The target is a ryanodine receptor Ryr domain-containing protein from Caudoviricetes sp., possibly a single domain of it.

Target sequence: MAEIGGPVVNLSDDEIRLELLKLAHISLHEEYNFNREQQTWIWDAKVRNCLSNNTPVPEHPGYVSHPTDKDTVKRAKLFSEFIFGGK

Its site is largely helical, with hydrophobic Leu23, Leu78, Phe79, Phe82 and Ile83 alongside charged Glu19, Glu31 and Arg75.

The binder is a nanobody with this starting sequence: QVQLQESGGGLVQAGGSLRLSCVASGRDLSGFLIVWFRQAPGKERKFVAAILGSNTLYAESVKGRFTISRDNAKNTVHLQMNSLKPEDTAVYYCHSLDPYTEEEYWGKGTQVTVSS

This is the structural model for those sequences.
Amino acid sequence: MAEIGGPVVNLSDDEIRLELLKLAHISLHEEYNFNREQQTWIWDAKVRNCLSNNTPVPEHPGYVSHPTDKDTVKRAKLFSEFIFGGK
Amino acid sequence: QVQLQESGGGLVQAGGSLRLSCVASGRDLSGFLIVWFRQAPGKERKFVAAILGSNTLYAESVKGRFTISRDNAKNTVHLQMNSLKPEDTAVYYCHSLDPYTEEEYWGKGTQVTVSS
């Protein structure tokens, strides 16, 4: 057998691209978690202030949306262009 | 205004070690993608290593020899370079990307020269 073992695979490039999907996922979820915590903190403070001043609590403005798979792919492309860009 | 400053370059013999630092001012880089690139004279800039949070990524040519790390208290990213080879001779650049704004920030580079 002239070819012992599996096919030659350029694992460095493919490995990097897979890792960029993981990084994009982490980046988006850290962003989401931070924004979610800030929204909760701001809202809790507003409610306490309204109750303290005996004023009506306003309608909640809503929370940021959870990241989607499309968001992950878009950010992974951004990271890929940053690392491999200029090509 | 974000400014990046690399330091720690110099002349070292093959097999030696250097520790590069990239210090940021103007903004906290904890959510940014930080990348070390290198460029040898007359050659294209090449990816060396990246860090986002605690996650790291390395070019195959430096894996096992170089370690990227961060010190969030000092807003600093380090590149520990061990078992240096003459092929590692280059200007090393620290670049950062804010994934939210898509803004990029570049350092001015630090020279690393590895003699045989």

Numbering runs sequentially along each chain, without an antibody scheme. All structures and binding changes here are computed, not measured. Each design mutates the template, meaning the best binder so far.

## Design 1: P99W

Binder Pro99, in CDR3, touches target Arg75 and Phe79, and its backbone hydrogen-bonds to Arg75. Might P99W be expected to bind more poorly?

Result: Yes, far poorer binding is expected. No reliable pose emerges; tryptophan may be too bulky here.

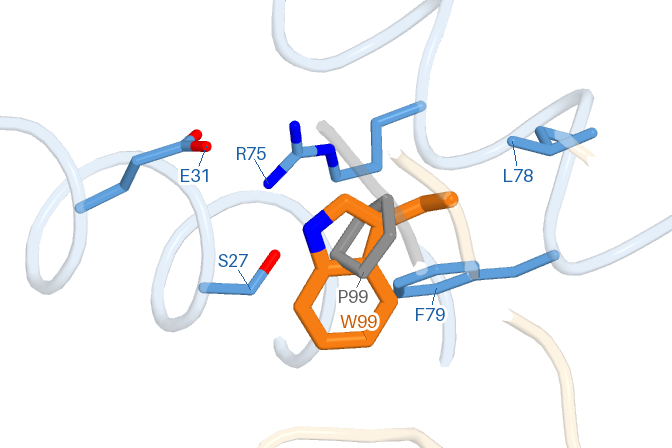
P99W near target Arg75 and Phe79, with the old side chain gray, the new one orange and target residues blue. Here and below, any dashes link polar atoms that lie close in one sampled model; the text counts only contacts that most of the models share.

## Design 2: V35F+Y100F

Binder Val35 (CDR1) meets target Phe82, and Tyr100 (CDR3) meets target Glu31. Is V35F+Y100F predicted to bind better or worse than the template?

Result: Much worse. The binder cannot be placed with confidence. Crowding at position 35 is plausible, though neither mutation is isolated.

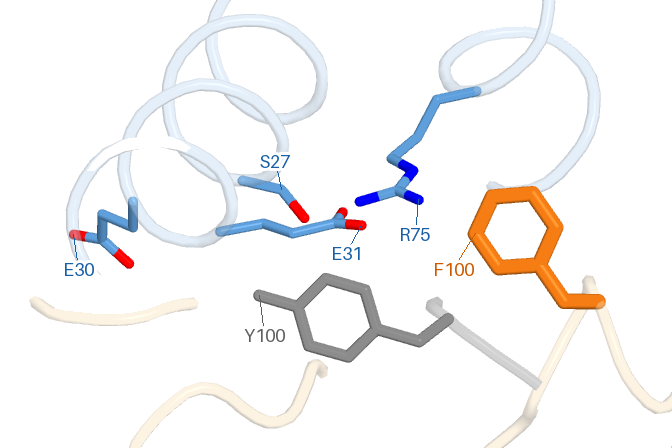
Y100F overlaid on the template's pose, near target Glu31 and Arg75.

## Design 3: L57Y+S96A

Binder Leu57 (CDR2) rests against target Ile16 and Glu19, while Ser96 (CDR3) grazes target Phe82. Does L57Y+S96A weaken or strengthen predicted binding?

Result: It weakens it greatly. Without a dependable pose, the contacts cannot explain why.

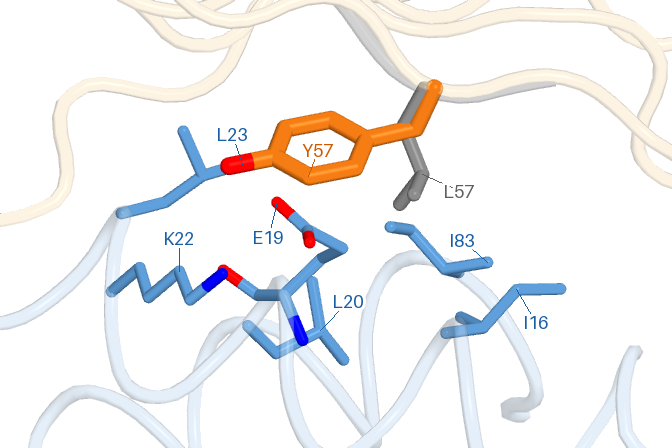
L57Y overlaid on the template's pose, near target Ile16 and Glu19.

## Design 4: E104K

Binder Glu104 (CDR3) lies against target Phe82. Up, down or flat: where does E104K take predicted binding?

Result: Up, and E104K joins the template. Lysine keeps the same contact, so packing offers no clear explanation. Positive charge may better suit the surroundings.

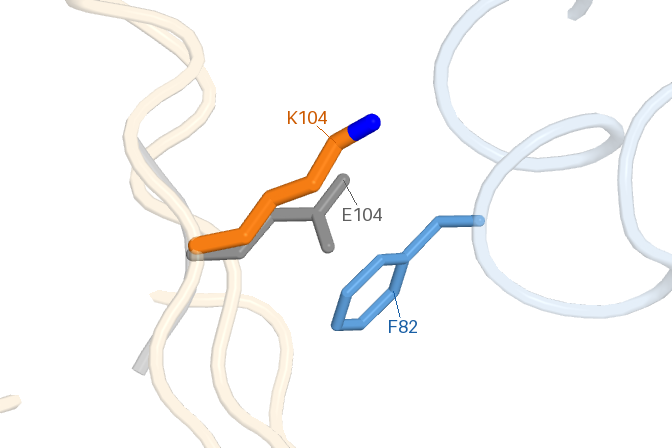
E104K beside target Phe82.

## Design 5: L97F+E102Q

In CDR3, Leu97 nestles among target Leu78, Phe79 and Phe82, and binder Glu102 touches target Leu78. A colleague expects L97F+E102Q to bind more poorly; does the prediction agree?

Result: Yes. Both positions keep their partners, leaving the loss unexplained, though a rigid ring may fit less comfortably than leucine.

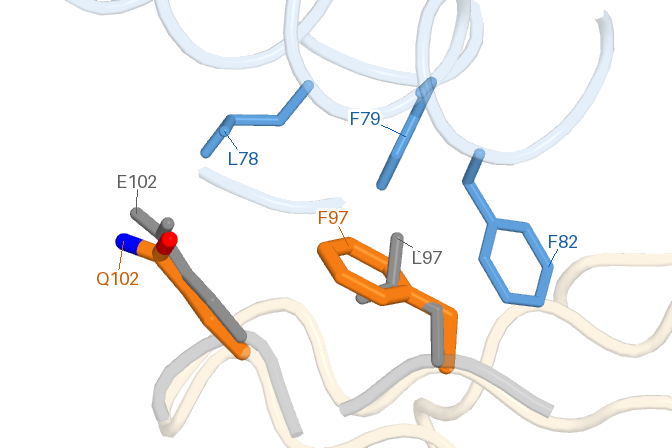
L97F+E102Q beside target Leu78, Phe79 and Phe82.

## Design 6: V35Y

Binder Val35 now contacts target Phe82 and Ile83. Might V35Y be expected to bind more poorly?

Result: Yes, it should bind far more poorly, and no convincing pose is found. Together with Design 2, this suggests that position 35 lacks room for an aromatic ring.

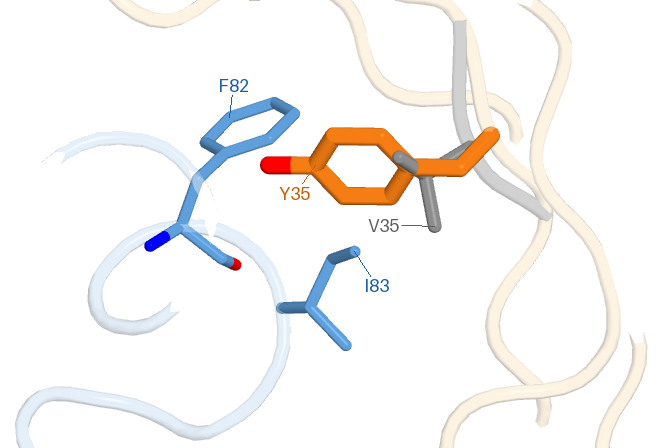
V35Y overlaid on the template's pose, near target Phe82 and Ile83.

## Design 7: P99M

Binder Pro99 still touches target Arg75 and Phe79, with its backbone hydrogen bond to Arg75. Should P99M bind better or worse than the template?

Result: Neither; predicted binding is about equal, and the template stays. Methionine keeps both neighbours but loses the hydrogen bond. Binder Asn55 gains one to target Glu30, while binder Leu97 loses contact with target Phe79. Flexible methionine may adapt where tryptophan cannot.

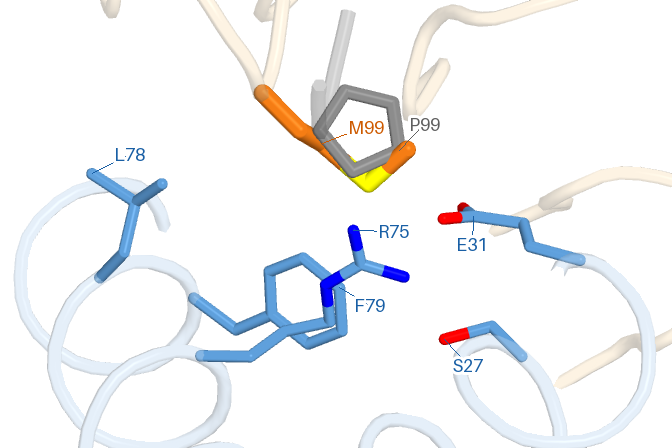
P99M beside target Arg75 and Phe79.

## Design 8: Y100W

Binder Tyr100 leans on target Glu31 and Arg75. Does Y100W weaken or strengthen modelled binding?

Result: Neither; the prediction is steady, and the template is unchanged. Tryptophan keeps target Glu31 and trades Arg75 for Asn35, perhaps an even exchange.

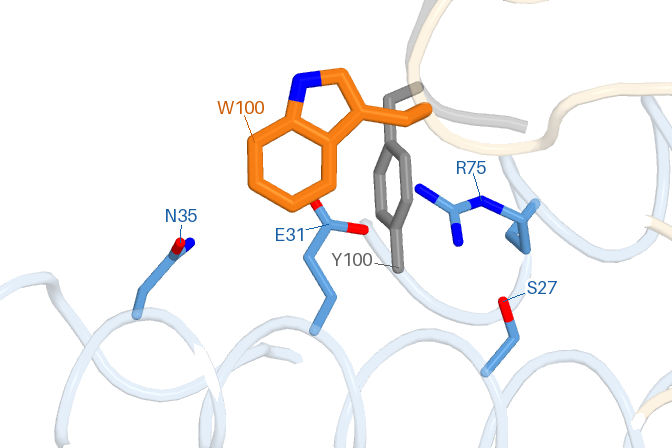
Y100W beside target Glu31, Asn35 and Arg75.

## Design 9: S96N+L97I

Binder Ser96 brushes target Phe82, while binder Leu97 contacts target Leu78, Phe79 and Phe82. Is computed binding up, down or flat with S96N+L97I?

Result: Sharply down, with no trustworthy pose. Isoleucine branches nearer the backbone and may fit poorly, or asparagine may disturb the loop.

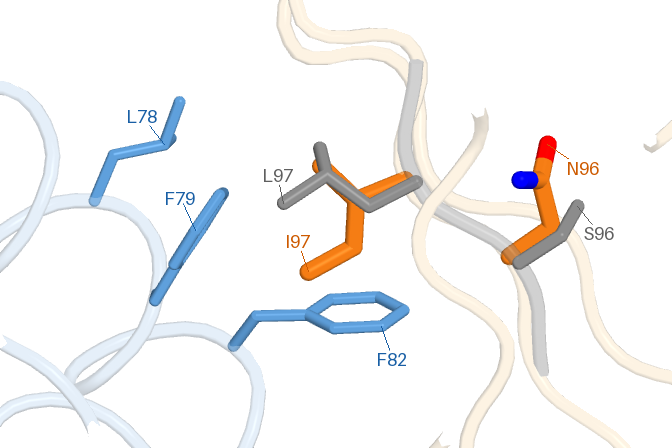
S96N+L97I overlaid on the template's pose, near target Leu78, Phe79 and Phe82.

## Design 10: L57F+S96G

Binder Leu57 now touches target Glu19 and Leu20, and binder Ser96 skims target Phe82. Would you share a colleague's view that L57F+S96G should bind more poorly?

Result: Poorer binding is indeed predicted. Phenylalanine keeps only target Glu19, and glycine still skims Phe82. Binder Val35 loses target Ile83, and binder Glu60 no longer lies near like-charged target Glu15. The lost hydrophobic packing may outweigh any relief from repulsion.

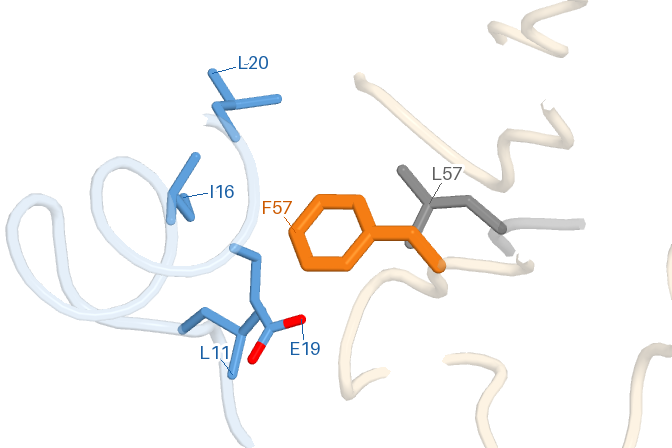
L57F near target Glu19 and Leu20.

## Design 11: L33M+E102Y

Binder Leu33 (CDR1) sits against target Phe79, and binder Glu102 against target Leu78. Might L33M+E102Y be expected to bind more poorly?

Result: Yes, much poorer binding is expected. Both contacts persist, but binder Leu52 loses target Leu23. The interface may have shifted, through either mutation or both.

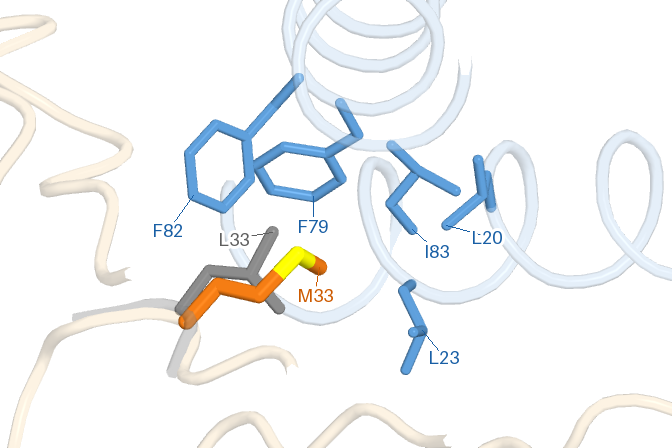
L33M near target Leu23 and Phe79.

## Design 12: L97A

Binder Leu97 spans target Leu78, Phe79 and Phe82. Does L97A leave predicted binding better or worse?

Result: Far worse, and the pose becomes uncertain. Alanine's lone methyl group probably cannot cover this hydrophobic patch, which points to leucine as an anchor.

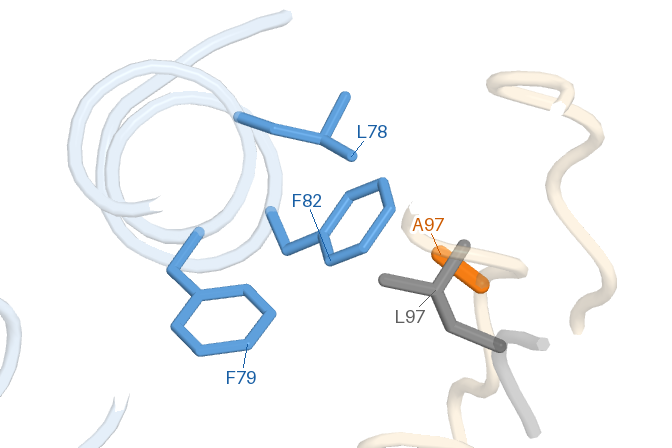
L97A near target Leu78, Phe79 and Phe82.

## Design 13: S96E+L97M

Binder Ser96 scarcely reaches target Phe82, whereas binder Leu97 engages target Leu78, Phe79 and Phe82. Does S96E+L97M weaken or strengthen computed binding?

Result: It weakens it. The contacts are unchanged and do not explain why. Methionine's flexibility or glutamate's charge could carry a cost.

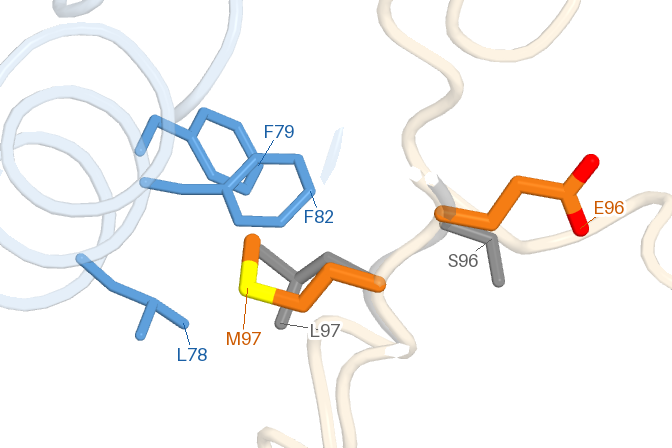
S96E+L97M beside target Leu78, Phe79 and Phe82.

## Design 14: L57P+S96P

Binder Leu57 meets target Glu19 and Leu20, and binder Ser96 lightly touches target Phe82. Up, down or flat: what is predicted for binding with L57P+S96P?

Result: Far down. Binder Pro57 contacts target Glu19 and Leu23, binder Pro96 still grazes target Phe82, and binder Pro99 loses its hydrogen bond to target Arg75. Design 7 tolerates that loss, so backbone strain from either new proline may matter more.

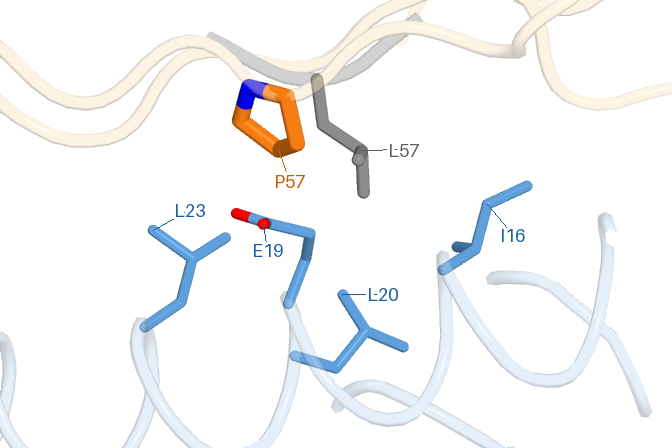
L57P near target Glu19, Leu20 and Leu23.

## Design 15: L33Y+H95Y

Binder Leu33 contacts target Phe79, and His95 (CDR3) contacts target Phe82. A colleague suspects that L33Y+H95Y binds more poorly; is that the prediction?

Result: Yes, by a wide margin, with no reliable placement of the binder. Either tyrosine could crowd the target's phenylalanines or bury an unpaired hydroxyl group.

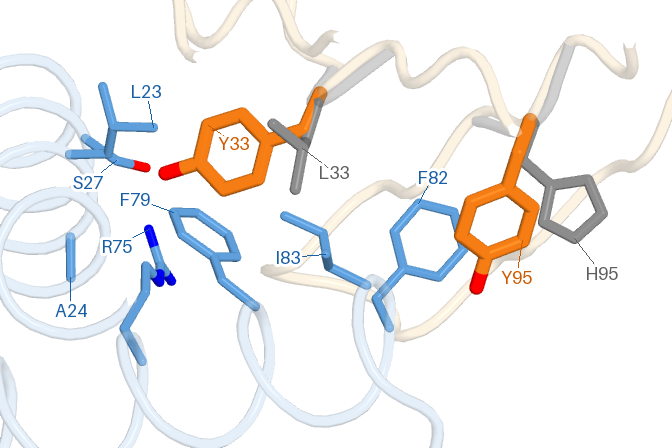
L33Y+H95Y overlaid on the template's pose, near target Phe79 and Phe82.

## Design 16: H95A+Y100P

Binder His95 adjoins target Phe82, and binder Tyr100 touches target Glu31 and Arg75. Might H95A+Y100P be expected to bind more poorly?

Result: No; it should bind better, and both mutations join the template. Alanine keeps target Phe82, and proline keeps only Glu31. Target Ile83 now meets binder Leu33 instead of Val35. Binder Pro99 loses its hydrogen bond, and binder Glu60 is no longer close to target Glu15. Alanine may suit the hydrophobic face, or proline may steady the loop; their effects cannot be separated.

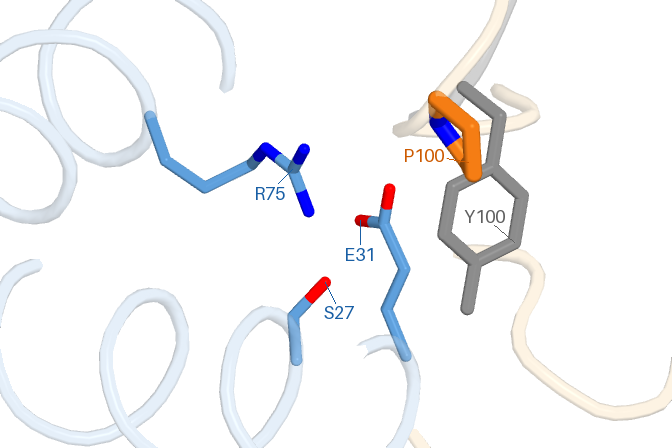
Y100P near target Glu31 and Arg75.

## Design 17: L52F

Binder Leu52 (CDR2) touches target Leu23, Ser27 and Phe79. Should L52F bind better or worse than the template?

Result: Neither; modelled binding is about equal, so leucine stays. Phenylalanine keeps target Leu23 and Ser27 but loses Phe79, perhaps compensating with its larger surface.

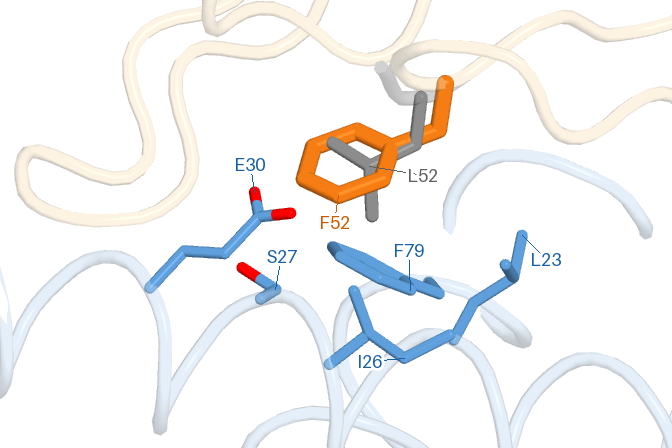
L52F near target Leu23, Ser27 and Phe79.

## What the predictions favor

The best design is Design 16, carrying H95A+Y100P+E104K. It is predicted to bind far better than the starting nanobody, with moderate confidence in its interface.

Final sequence: QVQLQESGGGLVQAGGSLRLSCVASGRDLSGFLIVWFRQAPGKERKFVAAILGSNTLYAESVKGRFTISRDNAKNTVHLQMNSLKPEDTAVYYCASLDPPTEEKYWGKGTQVTVSS

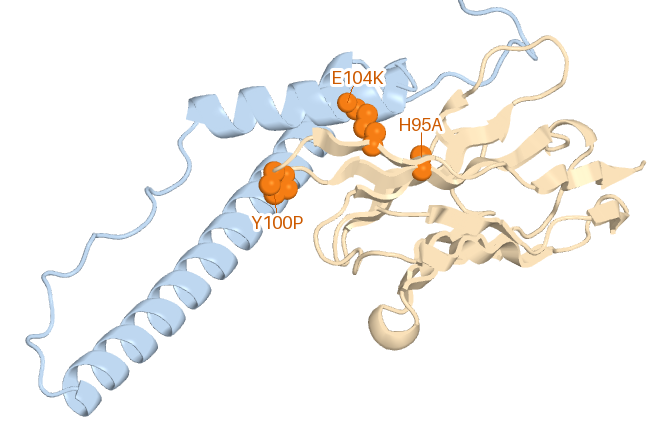
The final complex, with the target pale blue, the binder pale orange and the H95A+Y100P+E104K side chains as orange spheres.

The predictions favor compact hydrophobic side chains over target Leu78, Phe79, Phe82 and Ile83. Binder Leu97 is the clearest anchor, accompanied by Leu33, Val35 and the framework aromatics Phe37, Phe47 and Trp106, which are untested. Binder Leu52 and Leu57 extend the interface to target Leu23 and Glu19.

On the binder, the predictions prefer lysine to glutamate at 104, and favor alanine at 95 paired with proline at 100. They tolerate Met99, Trp100 and Phe52 without gain. They argue against shrinking Leu97, placing an aromatic ring at 35 or putting tryptophan at 99. Every design altering 33, 57, 96 or 102 also fares worse, though those positions change only in pairs, so the case for preserving each is less certain.